# A helical minibinder against the sheet and C-terminal helix of EutM

The surface covered by the binder ran across a β-sheet and its adjoining loops to a short C-terminal helix. It was largely nonpolar, with acidic and basic side chains scattered among the hydrophobic ones. This surface belonged to the target, the ethanolamine utilization protein EutM from Halanaerobium.

Target sequence: MANQSVGLIEVRGLVSAVHVVDAMVKAAGVKHLSTKKDLGGGLVTIVVEGDVGSVKAAVDAGKNSVSGRAEVFCAEIIPRPHPGLTKYLK

Starting binder sequence: SNKKDRLIILIFRLINAYKNGDKKSVRELDKEYMQVVRELLEDGEVDEEDVMDIYRWVKSEYKAAR

Predicted complex (target, then binder):
Amino acid sequence: MANQSVGLIEVRGLVSAVHVVDAMVKAAGVKHLSTKKDLGGGLVTIVVEGDVGSVKAAVDAGKNSVSGRAEVFCAEIIPRPHPGLTKYLK
Amino acid sequence: SNKKDRLIILIFRLINAYKNGDKKSVRELDKEYMQVVRELLEDGEVDEEDVMDIYRWVKSEYKAAR
């Protein structure tokens, strides 16, 4: 059973979120699991999965893609997520 | 559901707050997490044991143990 790492970036604005997704998937071999929106404040959350190195690279690239233009509310990685998390990630 | 999406976002924010040593945010996020859990349980969307296992796991992995 493969243990996938997960990464999350939370930003304000759908346009910024599109830039984040694009940067993440271009930077590394990660799978885009979900885009979570309509949670208030105009916040949009991108969730990806892959091996730990790929997720780290993707999160870094996503943060950098909007640096100086949009606020990143959260950028975080879970290298070995609890099995119970998987049903909430998609 | 928006509440399940809220739950996972709060978990990541809580982990981030722990890693940054931001005790004020941890306290605020704990309260918000528990409120979302209560709402999900009332709606029958989650198993209480599963969501509490995740919460305890976050504490054990990221909270200082001293």

The 66-residue binder engaged EutM mainly through its first and third helices. Each design introduced mutations into the template, meaning the best binder found up to that point. Every structure, and every rise, fall or lack of change in binding, was a computational estimate rather than a measurement.

## Design 1: I8F, W57F and Y62F

Next to the template, the I8F/W57F/Y62F variant was predicted to bind far worse. In helix 1, F8 reached target L8, V47 and L85 but gave up the contact that I8 had made with target Y88, which binder L7 also lost. In helix 3, the smaller F57 no longer reached target L85, and position 62 lost its marginal contacts. The added bulk at position 8 may have disturbed the fit against the target helix.

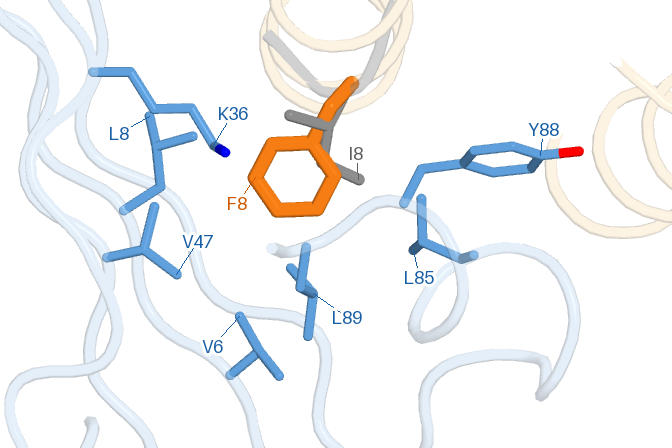
I8F near target L8, K36, V47 and Y88, with the old side chain in gray, the new one in orange and target residues in blue. Only one of the repeated predictions is pictured each time, with dashes for its possible hydrogen bonds; only those that persist from model to model count as bonds in the text.

## Design 2: R6M, I8G and F12W

When R6M, I8G and F12W were put into helix 1, predicted affinity fell. M6 settled against target L39, and W12 added target G7 and I77 to the contacts of F12. However, G8 only grazed target Y88 and L89, and binder N2 lost its hydrogen bond to the backbone of target D38. Glycine lacks a side chain and tends to destabilize helices, which may have outweighed the extra contacts.

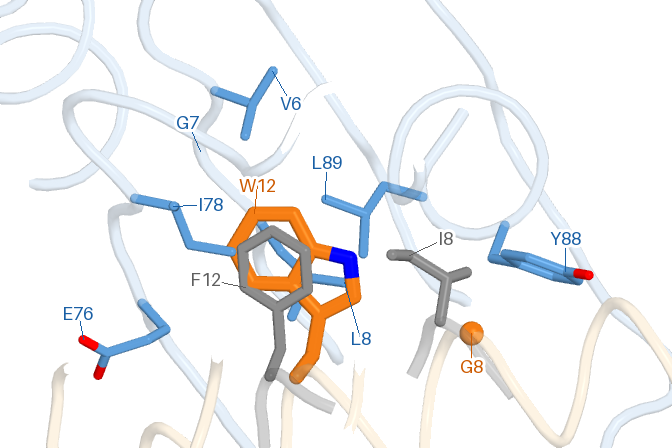
F12W and I8G among target V6, L8, I78, Y88 and L89.

## Design 3: I11E, I15L and V46A

The computed effect of I11E, I15L and V46A on binding was strongly negative. In the template, I11 and I15 of helix 1 had rested on target L85 and I78, respectively, and loop residue V46 on target Y88. The variant could not be placed reliably, so its contacts were unknown. Burying a carboxylate against leucine was one plausible cost.

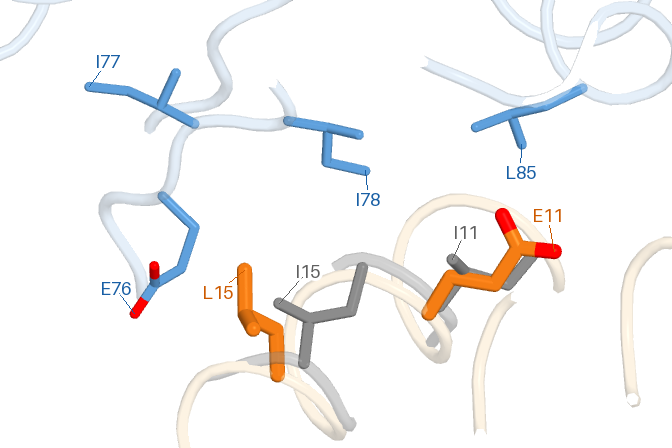
I15L and I11E beside target E76, I78 and L85.

## Design 4: N2E, L7E and F12N

Introducing N2E, L7E and F12N into helix 1 lowered predicted affinity. E2 lacked the hydrogen bond from N2 to the backbone of target D38, and E7 scarcely reached target Y88, against which L7 had lain. N12 stayed beside target L8 and E76 but lost target V6, I78 and L89. A small amide was probably a poor substitute for a ring on this hydrophobic patch, despite a new salt bridge between binder R6 and target D38.

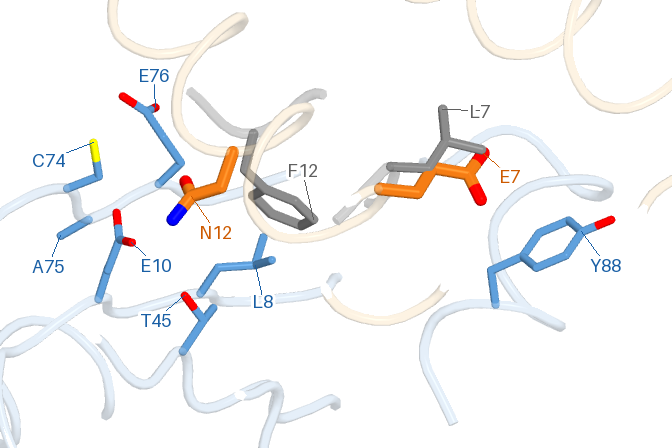
F12N and L7E with target L8, E76 and Y88.

## Design 5: R13F, K19N and D50N

The binding prediction for R13F, K19N and D50N was a large loss. Each mutation removed a charge that had formed a salt bridge: R13 and K19 in helix 1 with target E10 and E76, and D50 in helix 3 with target K87. No dependable complex emerged, possibly because these pairs had helped orient the binder.

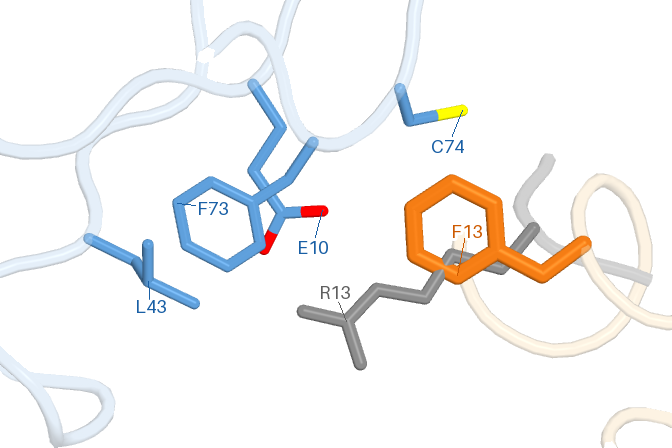
R13F, superimposed on the template's pose, near target E10, L43, F73 and C74.

## Design 6: I9K, F12Y and R13K

The I9K, F12Y and R13K mutations were expected to leave the binder much less able to bind. The variant's position on the target was uncertain. In the template's first helix, I9 had touched target T45, F12 had covered the hydrophobic sheet, and R13 had paired with target E10. The new charge at position 9 and hydroxyl at position 12 may have been costly to bury, while K13 kept the charge of arginine without its hydrogen-bonding geometry.

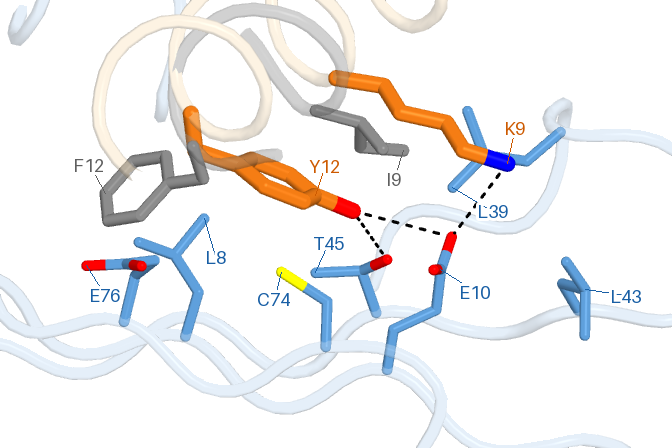
F12Y and I9K near target L8, E10, T45 and E76.

## Design 7: L7I, I8F and R13I

Compared with the template, the L7I/I8F/R13I variant was modelled as a far weaker binder. Its own contacts could not be assigned with confidence. L7 and I8 had both leaned on target Y88, and reshaping them may have spoiled that fit. The nonpolar I13 also had no means of replacing the salt bridge to target E10.

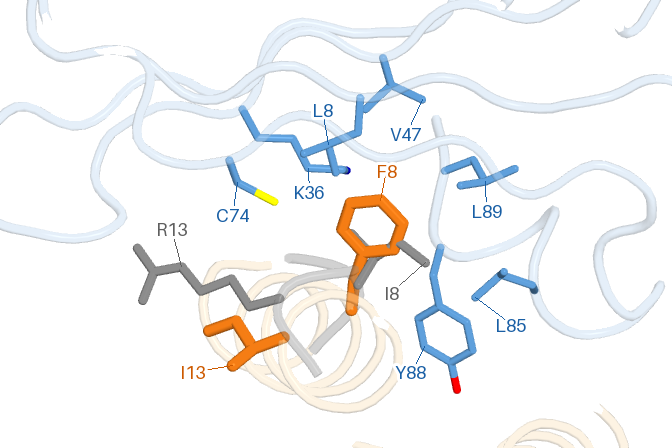
I8F and R13I with target L8, K36, C74 and Y88.

## Design 8: R6F, R13L and W57Y

With R6F, R13L and W57Y in the binder, computed affinity dropped sharply. No convincing binding arrangement was found. R6 had only skirted target L39, whereas R13 had paired with target E10 and W57 had spanned target I78, P81, H82 and L85. The latter two mutations therefore seemed the likelier causes, although neither was tested alone.

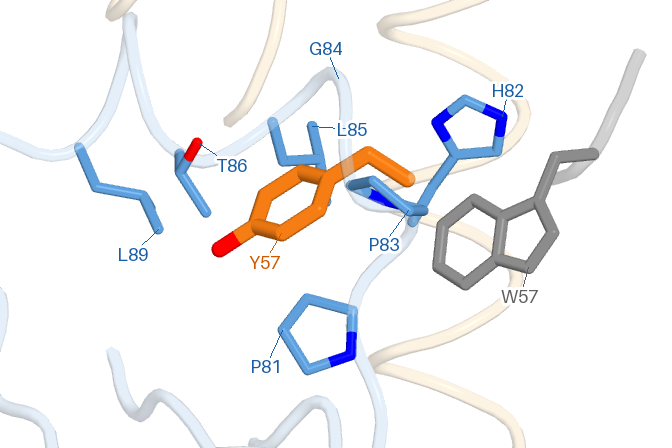
W57Y, overlaid on the template's pose, near target P81, H82 and L85.

## Design 9: F12L, R13V and K19Y

The predicted effect of F12L, R13V and K19Y was heavily unfavorable. These helix 1 mutations removed the ring lying on target V6, L8 and I78, together with the positive charges facing target E10 and E76. Both shape and charge complementarity probably suffered, but the complex was too uncertain to show how.

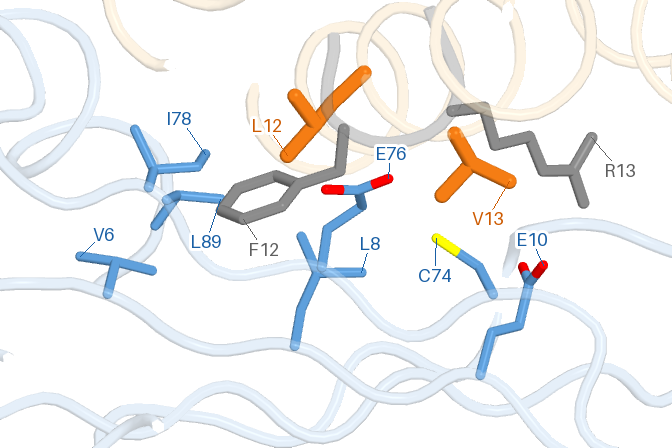
F12L and R13V beside target V6, L8, E10 and I78.

## Design 10: R13Y, I54P and Y62P

Introducing R13Y, I54P and Y62P greatly lowered modelled affinity. Y13 remained against target C74 and exchanged the salt bridge to target E10 for a hydrogen bond. P54 lost the contacts of I54 with target G84, L85 and Y88, and the peripheral position 62 also disengaged. Because proline cannot donate a backbone hydrogen bond, the two prolines may have distorted helix 3.

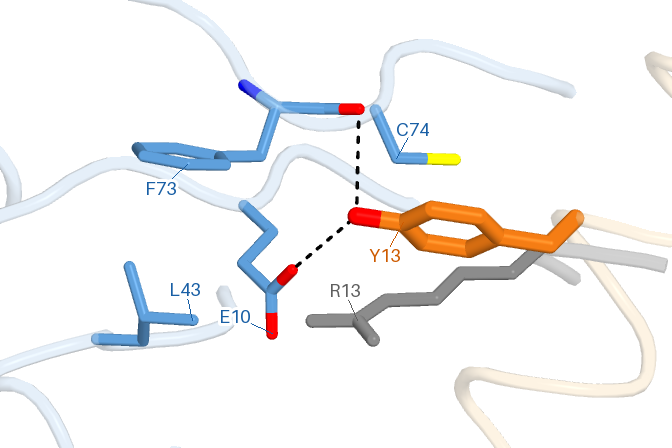
R13Y with target E10, L43, F73 and C74.

## Design 11: I8F, D53T and W57L

For I8F, D53T and W57L, the computed result was a large loss of binding. F8 again reached toward target L8 and V47, while positions 7 and 8 both lost target Y88. T53 made firmer contact with target H82, but L57 retained only that histidine, losing target I78, P81 and L85. Leucine appeared too small to cover the surface that tryptophan had occupied.

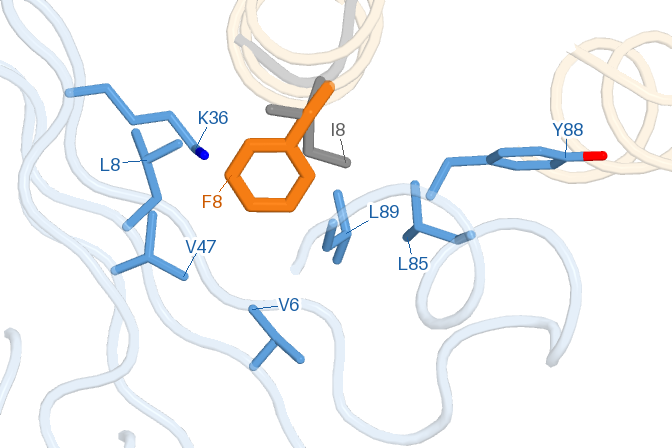
I8F among target L8, K36, V47, L85 and Y88.

## Design 12: I9V, N16Q and E61R

The I9V, N16Q and E61R mutations were predicted to leave the binder better able to bind. In helix 1, N16 had hydrogen-bonded to target E76. The longer Q16 instead bonded to the backbone of target F73 and A75 while lying against target C74 and E76. V9 preserved the contact with target T45, R61 in helix 3 came just within reach of target R80, and binder F12 lost target L89.

The backbone of a strand offers relatively fixed hydrogen-bonding partners, which may have suited glutamine, although the gain could not be assigned to one mutation. All three were carried forward, and this design replaced the starting binder as the template.

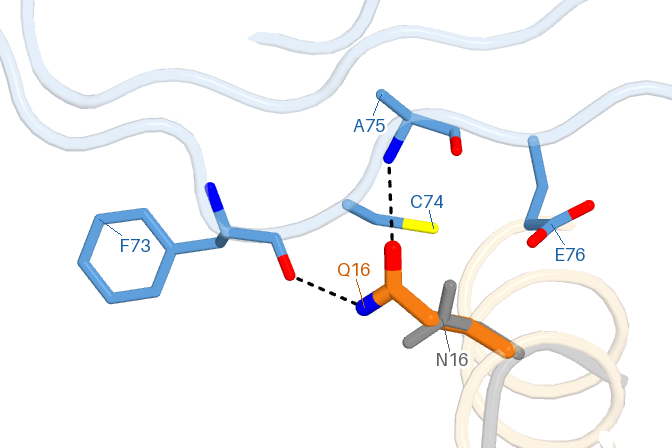
N16Q alongside target F73, C74, A75 and E76.

## Design 13: L7S, F12L and I15M

Relative to the new template, the L7S/F12L/I15M variant was expected to bind far worse. L7 had contacted target Y88, F12 the sheet around target V6 and L8, and I15 target I78. No trustworthy placement was obtained, but the smaller side chains at positions 7 and 12 plausibly eroded the hydrophobic face of helix 1.

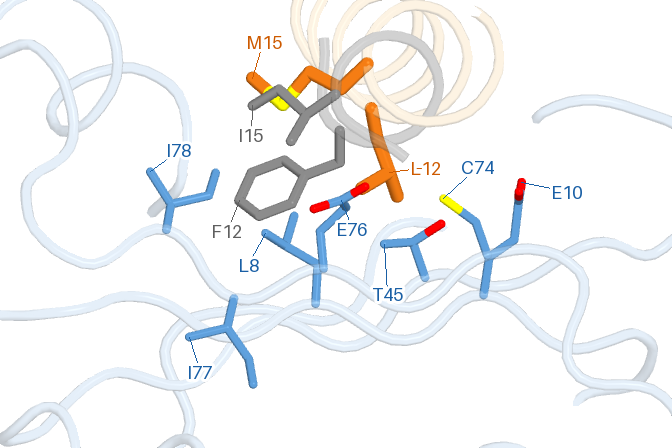
F12L and I15M near target L8, E76, I77 and I78.

## Design 14: D5S, Q16R and D53I

When D5S, Q16R and D53I were added, predicted affinity declined. In helix 1, S5 made a hydrogen bond to target K36 in place of a salt bridge, and R16 kept the backbone bond to target F73 but not that to A75. Closer contact between I53 in helix 3 and target H82 apparently did not make up for these polar losses.

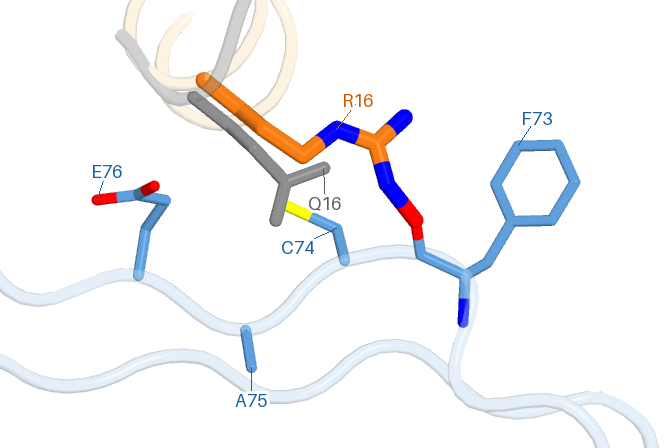
Q16R alongside target F73, C74, A75 and E76.

## Design 15: N2P, K19R and W57Y

The modelled effect of N2P, K19R and W57Y on binding was strongly negative. P2 lost the hydrogen bond to the backbone of target D38, whereas R19 preserved the salt bridge to target E76. Y57 gained a bond to the backbone of target R80 but lost target P81 and L85, and binder L7 and I54 parted from target Y88. Reduced nonpolar coverage may have cost more than the new bond supplied.

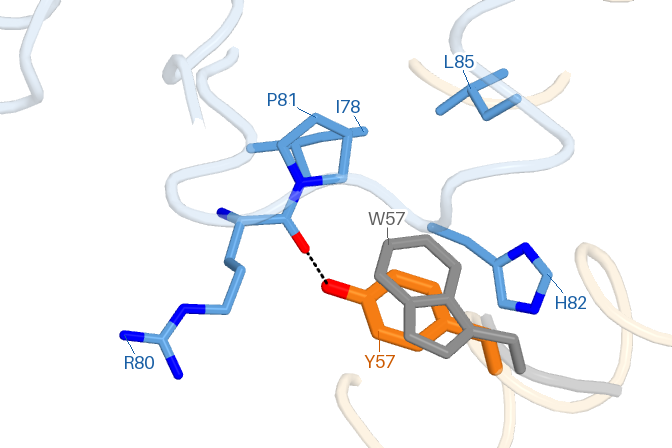
W57Y with target I78, R80, P81, H82 and L85.

## Design 16: I8Q, V9I and R13L

Introducing I8Q, V9I and R13L into helix 1 sharply reduced predicted affinity. Q8 hydrogen-bonded to target K36 and the backbone of target L85 but left target Y88. The restored I9 touched target L39 as well as T45, and L13 stayed on target C74 without the salt bridge to target E10. The missing charge pair and a polar amide in hydrophobic surroundings were both plausible penalties.

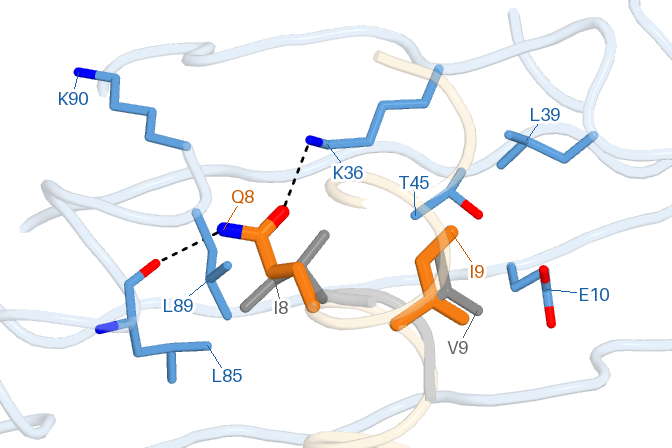
I8Q and V9I near target K36, L39, T45, L85 and L89.

## Design 17: I11V, D50E and R66Q

The binding prediction for I11V, D50E and R66Q was a gain. In helix 3, E50 kept the salt bridge to target K87 and, being longer than aspartate, also reached target G84. V11 in helix 1 maintained contact with target L85, and terminal position 66 had no lasting contact before or after. Binder D53 gained a hydrogen bond to target H82, while I54 lost target Y88. Helix 3 may have seated more favorably, though the individual contributions were unresolved. All three mutations were retained.

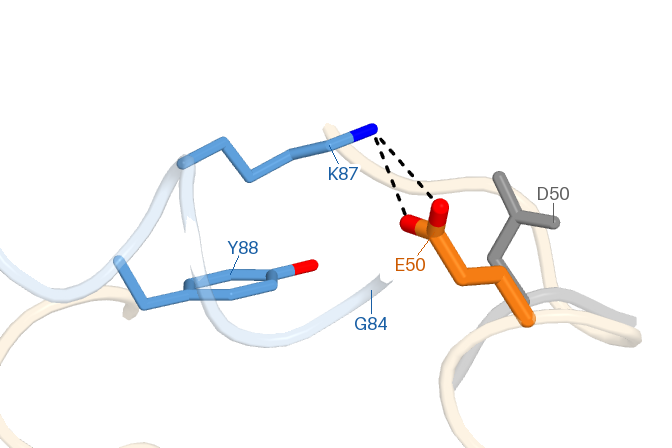
D50E beside target G84, K87 and Y88.

## The resulting binder

Design 17 was the best overall, with a confidently modelled interface and better predicted binding than the starting binder. It carried I9V, I11V, N16Q, D50E, E61R and R66Q.

Final binder sequence: SNKKDRLIVLVFRLIQAYKNGDKKSVRELDKEYMQVVRELLEDGEVDEEEVMDIYRWVKSRYKAAQ

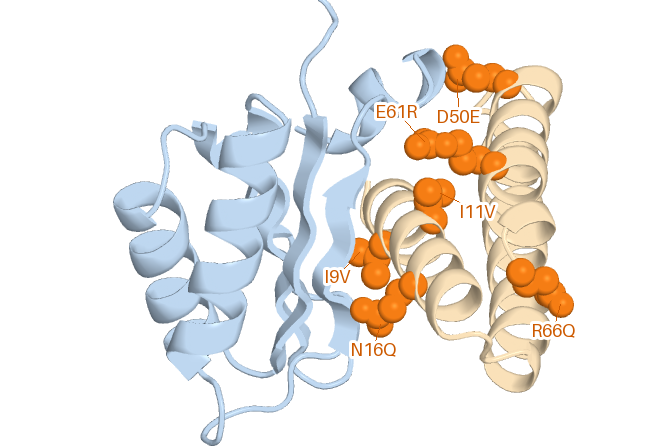
The whole final complex, with the target in pale blue, the binder in pale orange and side chains that differ from the start as orange spheres.

## What EutM asked of a binder

Because mutations always came in groups, preferences at single positions remained inferences. The predictions favored a hydrophobic center, with isoleucine at binder position 8 against the target helix, phenylalanine at 12 on the sheet, and tryptophan at 57 over target I78, P81 and H82. Aliphatic residues at binder positions 7, 9, 11, 15, 46 and 54 surrounded this center, and valine sufficed at 9 and 11.

Around the edge, the predictions favored complementary charges: binder D5 opposite target K36, R13 opposite target E10, a basic residue at 19 opposite target E76, and an acidic one at 50 opposite target K87. The best design also used the amides of N2 and Q16 to hydrogen-bond to the target backbone.

The changes to avoid were those tried at binder I8, F12, R13 and W57, all of which accompanied weaker predicted binding, even when they added contacts. Designs that put glycine or proline into the interface helices, or polar side chains on the hydrophobic face, also fared worse. The favored designs kept the central residues and salt bridges while adjusting nearby side chains by a single carbon.